Interviewer: What is the target?

Designer: It is a carrier domain-containing protein from Tissierella, possibly just one domain of it, and the binder is a nanobody. All structures and binding outcomes here come from computation, not measurement.

Interviewer: The target sequence is: MHSKKNIEKKVIEIVEKICSREVEQINTNIFMNPFYMSSRELAYIFIELEKEYNIDLNELVEEYKNHTVANLIDAVVKVTSLAEVV

The starting nanobody, numbered sequentially rather than by an antibody scheme, is: QVQLQESGGGSVQAGGSLKLSCAASGRTSSIDAMGWFRQAPGQDREFVATISWGGSTDYADSVKGRFTISRDNAKNTGYLQMNSLKPEDTAVYYCAAEIPLGGNGFPIFAYWGQGTQVTVSS

Predicted starting complex, target first:
């Protein structure tokens, strides 16, 4: 089940788990105040999403266009849609 | 785009050494840092080491003093020298390249290799 709403919930859960803090806004830069995500934390998030959705990590990163949780959600939606067509 | 290819994996007895290589090709001028992650059977992938373009390094606590990361910028190749290997170091080792993405200078691990197996027997 890969609806955008379900993907949004799961992505937020994964981000909160790995960073040990709540996602309060999805359209702000994740590396800046107040979230201050590290590049290492983002790498772990990509790895967990690869596992959760059985998707190619390099394809996921290609769809990741800016540093927001909203864009991460959109990237996962795009890559899971492409994987199901093939 | 950047392609990464690992090599140098294999089997070794505990206490032994291996040196991993990660050759980068494509648009390699954008690479800010190179790093290594590993995944043991039944475990999540974990950070091992990074080296910046300027030579600054960072290591996971579990490998400090035993592993040394280096890079040859002219060859676009990163290296991981692994000494005093333990059975716990058995894993698939993945190379990753960190680039500044999104035009605002925040580097991320954007490109990943396919992995090379390291097996350490007791």
């Amino acid at each position: 089940m890969h609806s955008k709403k379900n993907i949004e919930k799961k992505v937020i859960e994964i981000v909160e788990k790995i960073c040990s803090r709540e996602v309060e806004q999805i359209n702000t830069n994740i590396f800046m105040n107040p979230f201050y995500m590290s590049s290492r934390e983002l790498a772990y998030i990509f790895i967990e999403l690869e596992k959760e959705y059985n998707i190619d990590l390099n394809e996921l990163v290609e769809e990741y266009k800016n540093h927001t949780v909203a864009n991460l959600i959109d990237a996962v939606v795009k890559v899971t849609s492409l994987a199901e067509v093939v | 785009q950047v392609q990464l290819q690992e090599s140098g994996g294999g089997s070794v007895q505990a206490g032994g050494s291996l040196k991993l290589s990660c050759a980068a090709s494509g648009r390699t001028s954008s690479i800010d840092a190179m790093g290594w992650f590993r995944q043991a059977p039944g475990q999540d992938r974990e950070f091992v080491a990074t080296i910046s373009w300027g030579g600054s390094t960072d290591y996971a606590d579990s490998v400090k003093g035993r592993f040394t990361i280096s890079r040859d910028n002219a060859k676009n190749t990163g290296y991981l020298q692994m000494n005093s290997l333990k059975p716990e170091d058995t894993a698939v080792y993945y190379c990753a390249a960190e680039i500044p993405l999104g035009g605002n200078g925040f580097p991320i691990f954007a490109y990943w290799g396919q992995g090379t197996q390291v097996t350490v027997s007791s």

Where do they meet?

Designer: On a mostly helical face. The target's Leu42, Ala43, Phe46 and Ile47 form a hydrophobic stretch, with loop residues Phe31, Met32, Tyr64 and His67 nearby. The binder's CDR3 loop and framework cover this surface, while its Asp44, Arg45 and Asp58 form salt bridges with the target's Lys51, Glu50 and Arg40, respectively.

Interviewer: With that nanobody as the parent sequence, what do Ile108→Leu and Ala110→Glu do in CDR3?

Designer: Predicted binding is weaker. The binder's Ile108 nestles against the target's Phe31, Leu42, Phe46 and Tyr64, while Ala110 grazes Asn58 and Val61. Leucine branches differently and glutamate adds charge, but the design has no reliable modelled position, so the cause is open.

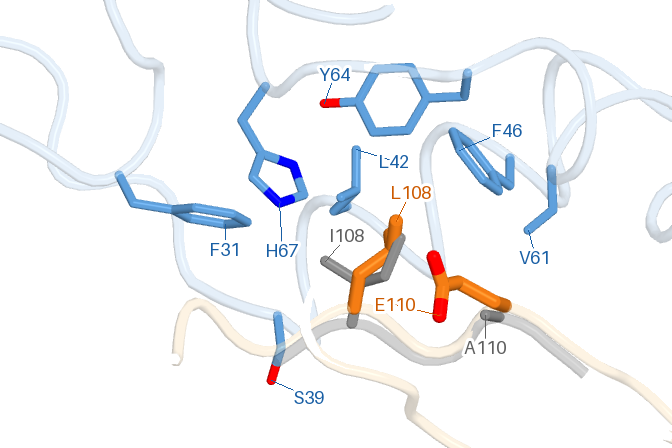
Ile108→Leu and Ala110→Glu near the target's Phe31, Leu42, Phe46 and Val61, with old side chains gray, new ones orange and target residues blue. These views use one predicted model apiece and draw its polar contacts as dashes; the description keeps to bonds found in a majority of the models.

Interviewer: What about Asp58→Ser in CDR2, with Ile108→Thr?

Designer: This design is predicted to bind worse. Serine lacks the charge for the salt bridge to the target's Arg40, and threonine brings a hydroxyl to a hydrophobic spot. Either could hurt, though the prediction cannot place the binder with confidence.

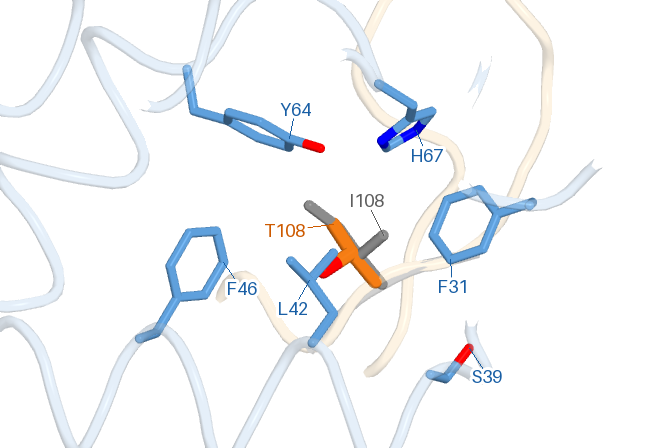
Ile108→Thr beside the target's Phe31, Leu42, Phe46 and Tyr64.

Interviewer: And Phe106→Leu with Ala110→Gln, both in CDR3?

Designer: They come out behind in the prediction. The binder's Phe106 rests against the target's Phe31, Met32 and His67. Leucine removes that ring and glutamine enlarges a marginal contact, but no trustworthy complex emerges to show which matters.

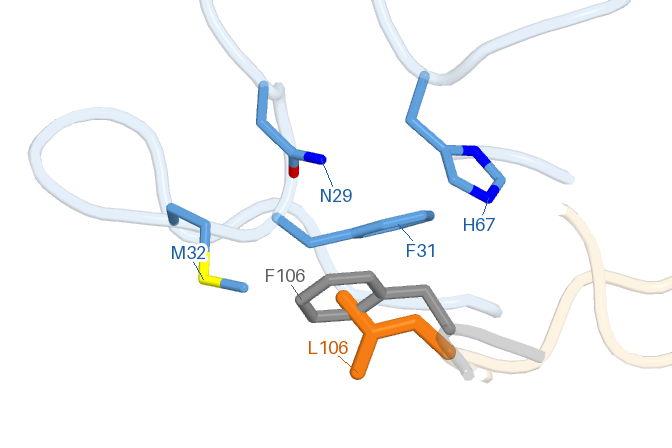
Phe106→Leu among the target's Asn29, Phe31, Met32 and His67.

Interviewer: Suppose Phe106→Leu comes with Pro107→Leu instead?

Designer: That is predicted to diminish binding too, again with an uncertain placement. The binder's Pro107 only brushes the target's Ser39, but proline restricts the backbone, so the swap may alter the loop. Phe106→Leu is common to both setbacks, though never seen alone.

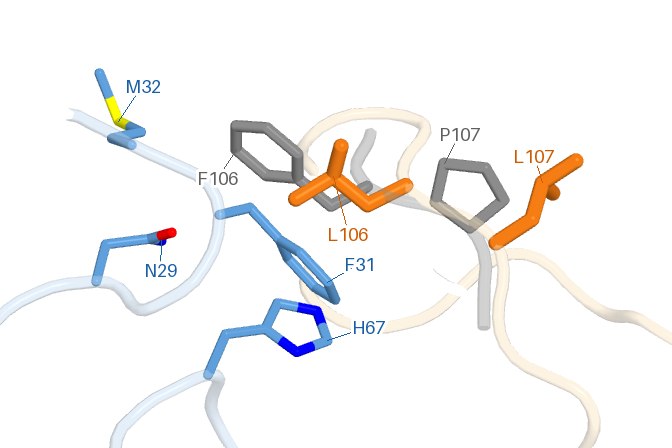
Phe106→Leu and Pro107→Leu near the target's Phe31, Met32 and His67.

Interviewer: How do Asn104→Asp and Pro107→Thr fare in the same loop?

Designer: Predicted binding is stronger, and this becomes the parent sequence. Asn104 only skims the target's Asn29 and His67, whereas aspartate hydrogen-bonds to Asn29, whose amide suits a carboxylate partner. Thr107 lightly touches the target's Phe31 and Ser39, and the binder's Leu101 gains contact with Lys65. The new bond plausibly helps, and proline is evidently not required at 107.

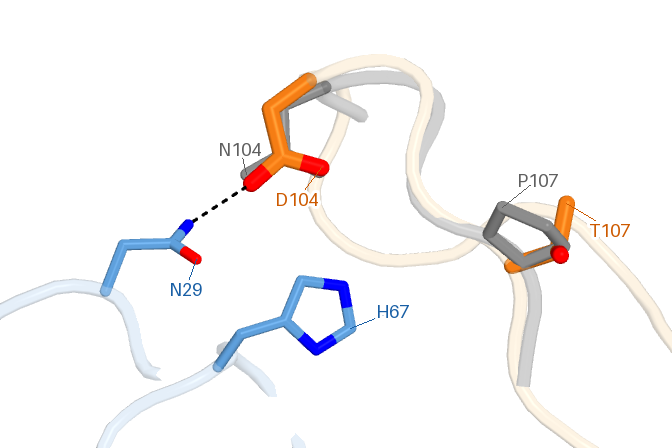
Asn104→Asp and Pro107→Thr, with the target's Asn29 and His67.

Interviewer: What happens with Ile99→Val and Leu101→Trp, also in CDR3?

Designer: The pair is predicted to boost binding, and both swaps join the parent sequence. Position 99 has no lasting hold on the target either way. Leu101 lies against the target's Tyr64, Lys65 and His67, with a backbone hydrogen bond to His67. Tryptophan trades Lys65 for Val61, keeps the rest and adds a hydrogen bond to Tyr64's backbone. A broad ring bearing an NH donor seems well suited here, although valine may contribute indirectly.

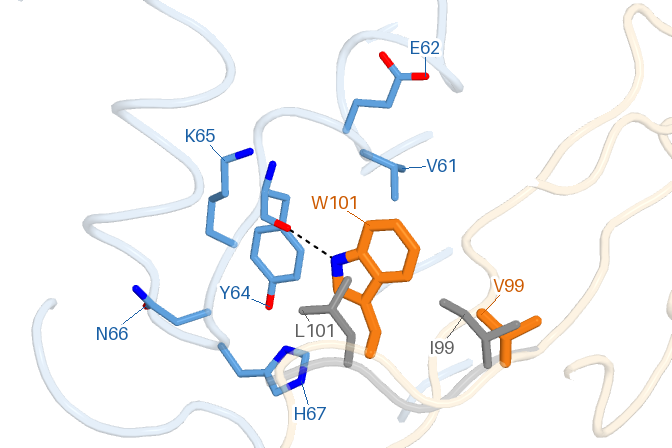
Leu101→Trp and Ile99→Val, with the target's Val61, Tyr64, Lys65 and His67.

Interviewer: What of Ile108→Leu with its CDR3 neighbor, Phe109→Tyr?

Designer: Predicted binding is much weaker. Leu108 keeps the target's Leu42, Phe46 and Tyr64 but loses Phe31. Phe109 sits against the target's Ser39 and Ala43, whereas tyrosine holds only Ala43. The binder's Phe106 also slips off His67, suggesting that small shape changes here spread along the loop.

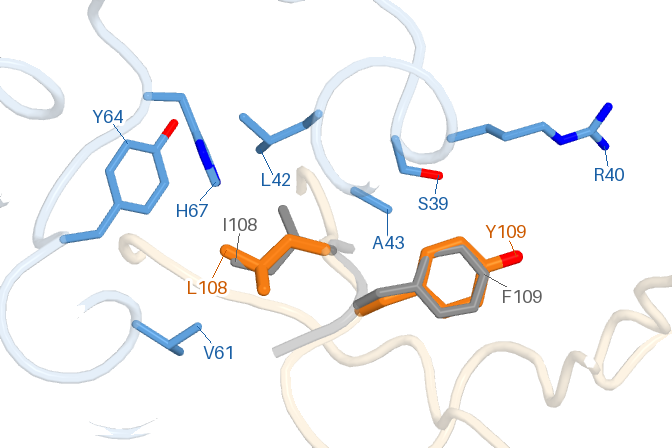
Ile108→Leu and Phe109→Tyr near the target's Ser39, Leu42, Ala43 and Tyr64.

Interviewer: And Trp101→Gly with Phe106→Tyr?

Designer: The design falls far behind in the prediction. Glycine keeps the backbone bond to the target's His67 but gives up everything the tryptophan side chain provides, and the binder's Ile108 loses Phe46. Tyr106 keeps phenylalanine's contacts, so the missing tryptophan is the likelier cause.

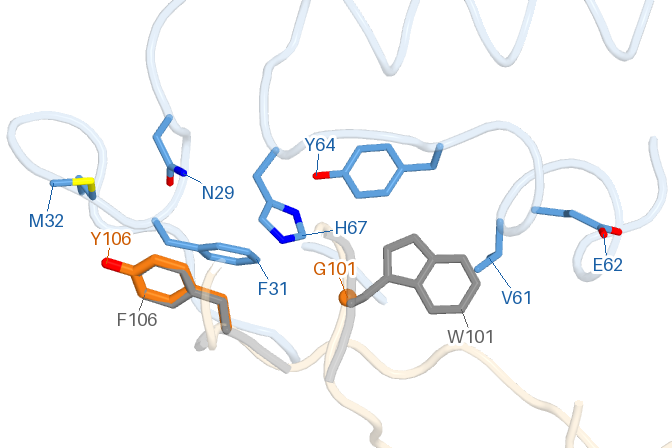
Trp101→Gly and Phe106→Tyr with the target's Phe31, Met32, Val61, Tyr64 and His67.

Interviewer: How about Gly102→Phe in CDR3, with Phe109→Leu?

Designer: It is predicted to bind far worse. Gly102 just grazes the target's Lys65 and His67, while phenylalanine presses against Tyr64, Lys65, Asn66 and His67. Yet the binder's Trp101 loses both its packing and its bond with His67. Leu109 loses the target's Ser39, and framework Phe37 loses Ala43. New contacts apparently come at the expense of established ones.

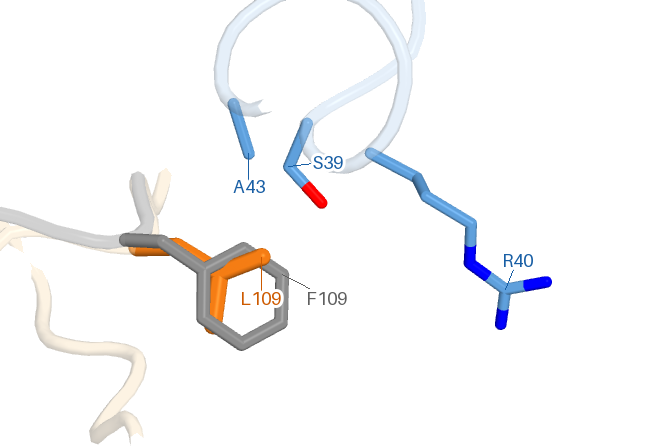
Phe109→Leu beside the target's Ser39, Arg40 and Ala43.

Interviewer: What do the CDR3 swaps Glu98→Arg and Phe106→Ile do?

Designer: Predicted binding is about unchanged, so the parent sequence stays. Arginine gives up glutamate's hydrogen bond to the target's Ser39, and isoleucine keeps Phe31 and His67 but not Met32. The binder's Trp101 stops packing against His67, and Asp104 loses its bond to Asn29. The contacts don't explain why these losses cost so little.

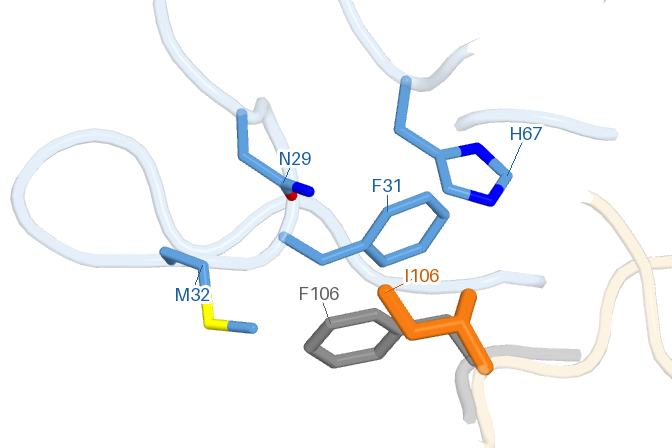
Phe106→Ile among the target's Asn29, Phe31, Met32 and His67.

Interviewer: And Ile108→Leu paired with Phe109→Glu?

Designer: That is predicted to diminish binding sharply, and the binder's position becomes uncertain. Glutamate replaces the ring covering the target's Ser39 and Ala43, and burying a charge against alanine would be costly. Leu108 may share the blame.

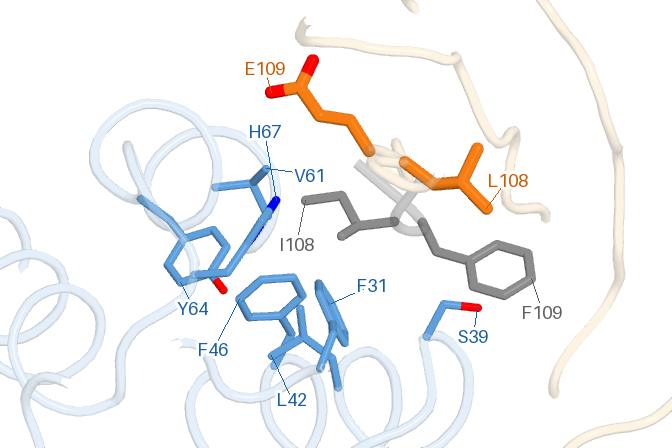
Ile108→Leu and Phe109→Glu, overlaid on the parent's pose, near the target's Ser39, Leu42, Phe46 and Tyr64.

Interviewer: What follows from Gly102→Ile and Phe106→Pro?

Designer: Much weaker binding is predicted. Ile102 finds no consistent partner, and Pro106 keeps only the target's Phe31. The binder's Trp101 and Asp104 lose their bonds to His67 and Asn29, and Ile108 loses Phe46. Both swaps restrict the backbone, which probably distorts the loop.

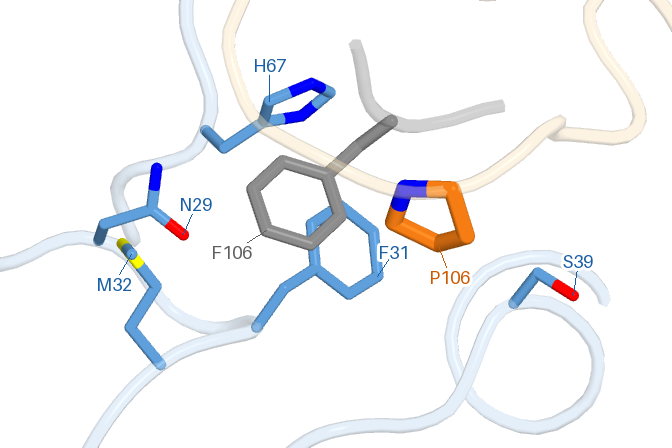
Phe106→Pro near the target's Phe31, Met32 and His67.

Interviewer: What about Trp53→Arg in CDR2, with Phe106→Tyr?

Designer: This design comes out ahead in the prediction and becomes the parent sequence. Neither tryptophan nor arginine at 53 engages the target steadily, and Tyr106 meets the target's Phe31, Met32 and His67 just as phenylalanine does. The contacts don't account for the gain, but tyrosine's acceptance here supports blaming Trp101→Gly earlier.

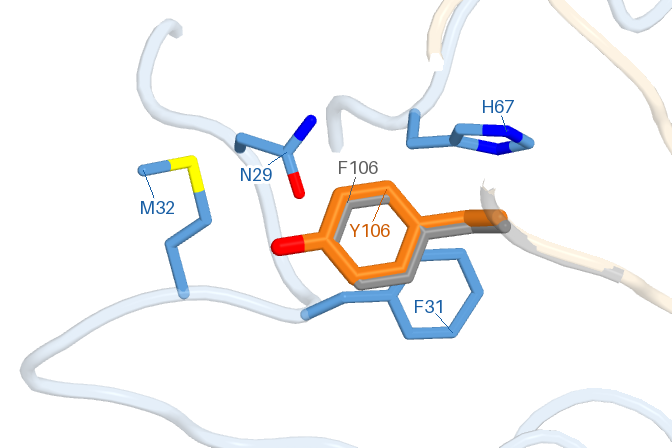
Phe106→Tyr beside the target's Phe31, Met32 and His67.

Interviewer: How do Thr50→Ile in CDR2 and Gly102→Glu compare?

Designer: They are predicted to bind much worse. Position 50 only skims the target's Arg40 either way. Glu102 makes no lasting contact, despite the target's positive Lys65 nearby. Framework Phe47 gains packing against the target's Tyr44, but Asp104 loses its bond to Asn29 and Tyr106 loses Met32, again suggesting a disturbed loop.

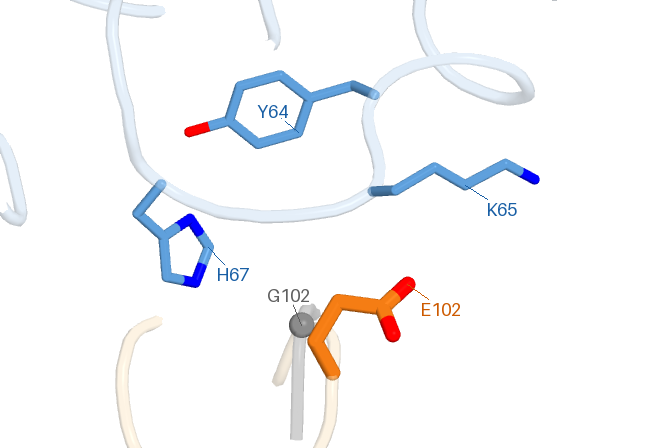
Gly102→Glu near the target's Tyr64, Lys65 and His67.

Interviewer: And Ile108→Asn with Phe109→Tyr?

Designer: Predicted binding is far weaker. Asn108 hydrogen-bonds to the target's His67 but keeps only Leu42 of isoleucine's partners, while Tyr109 retains Ser39 and Ala43. The binder's Trp101 loses its packing against Tyr64 and its hold on His67, bonding to Val61's backbone, and Asp104 settles against His67. New polar contacts seem a poor exchange for hydrophobic ones here.

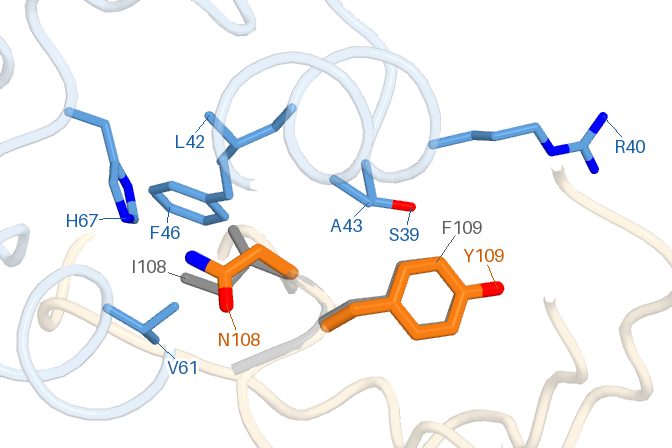
Ile108→Asn and Phe109→Tyr near the target's Leu42, Ala43, Phe46 and His67.

Interviewer: What do Glu98→Ser and Asp104→Ile give?

Designer: The design lands well behind in the prediction, without a dependable binding position. Serine may be too short to reach the target's Ser39, and isoleucine's side chain cannot hydrogen-bond to Asn29. But both bonds also vanish in the Glu98→Arg design at little predicted cost, so their loss is probably not the whole explanation.

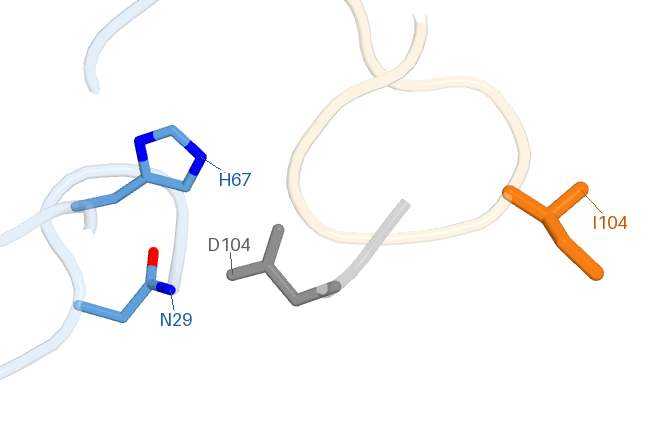
Asp104→Ile, overlaid on the parent's pose, beside the target's Asn29 and His67.

Interviewer: How about Glu98→Leu with Trp101→Phe?

Designer: These are predicted to diminish binding greatly. Leu98 cannot make glutamate's bond to the target's Ser39, although the binder's Thr107 gains a backbone bond there. Phe101 keeps the target's Val61, Tyr64 and His67 but lacks the ring NH for bonding to Tyr64's backbone. An aromatic ring alone may not suffice, though Leu98 could also be responsible.

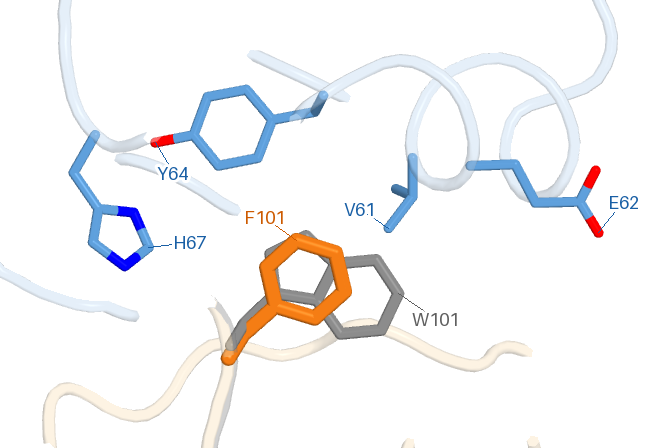
Trp101→Phe beside the target's Val61, Tyr64 and His67.

Interviewer: And Phe109→His with Tyr111→Lys, at the end of CDR3?

Designer: The pair is predicted to bind far worse, and no convincing complex forms in the model. Histidine puts a more polar ring over the target's Ala43, while lysine replaces a tyrosine that only brushes Asn58. Position 109 is the more engaged, making it the likelier source.

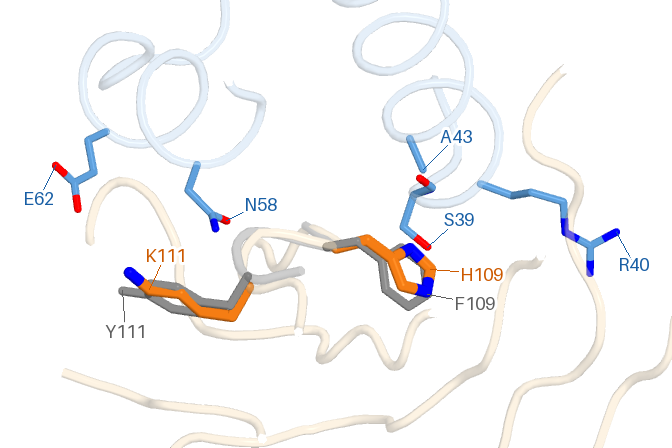
Phe109→His and Tyr111→Lys near the target's Ser39, Ala43 and Asn58.

Interviewer: What happens with Asp58→Leu and Gly102→Leu?

Designer: Predicted binding is weaker. Leu58 forfeits the salt bridge to the target's Arg40, though the binder's Phe109 gains contact there. Leu102 rests against the target's Lys65, Asn66 and His67, but Trp101 loses its hold on His67 and Asp104 its bond to Asn29. Every design replacing Gly102 loses a neighboring hydrogen bond, suggesting that glycine lets the loop fit.

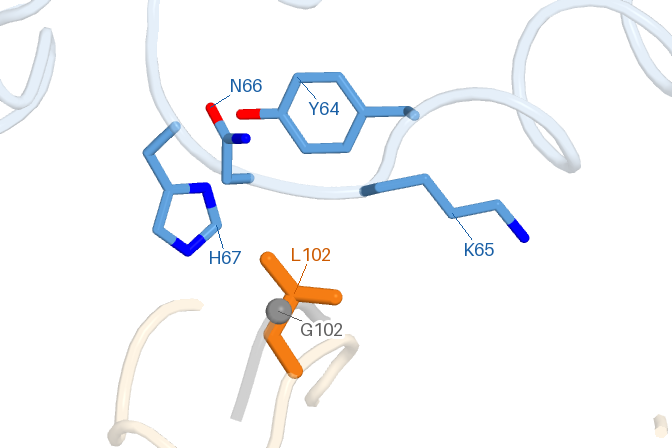
Gly102→Leu near the target's Lys65, Asn66 and His67.

Interviewer: Which design is best overall?

Designer: The one carrying Trp53→Arg, Ile99→Val, Leu101→Trp, Asn104→Asp, Phe106→Tyr and Pro107→Thr. It is predicted to bind far better than the starting nanobody, with moderate confidence in the modelled interface.

Its sequence is: QVQLQESGGGSVQAGGSLKLSCAASGRTSSIDAMGWFRQAPGQDREFVATISRGGSTDYADSVKGRFTISRDNAKNTGYLQMNSLKPEDTAVYYCAAEVPWGGDGYTIFAYWGQGTQVTVSS

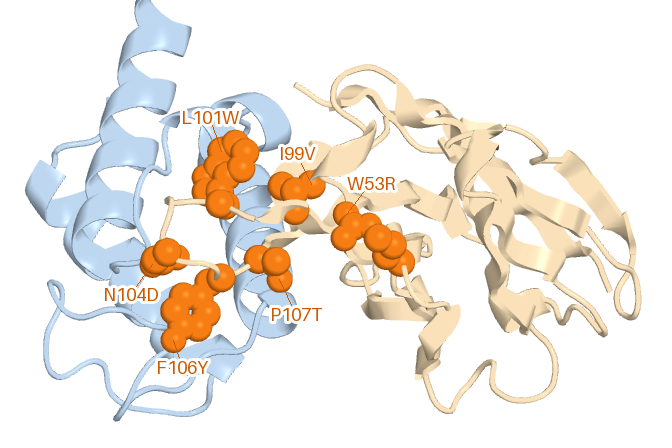
The whole final complex, with the target pale blue, the binder pale orange and the side chains that differ from the start as orange spheres.

Interviewer: So what does this target want from a binder?

Designer: The predictions favor a closely fitted, largely hydrophobic CDR3. That means isoleucine at 108 against the target's Phe31, Leu42, Phe46 and Tyr64, phenylalanine at 109 over Ala43, and tryptophan at 101 to combine packing with a bond to Tyr64's backbone. At 106, an aromatic ring covers the target's Phe31, Met32 and His67, though isoleucine is tolerated in one pairing.

Around that core, they favor the binder's Asp104 facing Asn29, Asp58 facing Arg40 and Glu98 facing Ser39, though the Glu98→Arg design shows some latitude. The framework's Phe37, Phe47 and Trp112 supply further packing, and Asp44 and Arg45 supply salt bridges, all unaltered throughout.

They disfavor replacing Gly102, shrinking Trp101, and reshaping or adding polarity to 108 and 109. Since swaps always come in pairs, these preferences are inferences, but new contacts repeatedly fail to pay off when the loop loses its existing ones.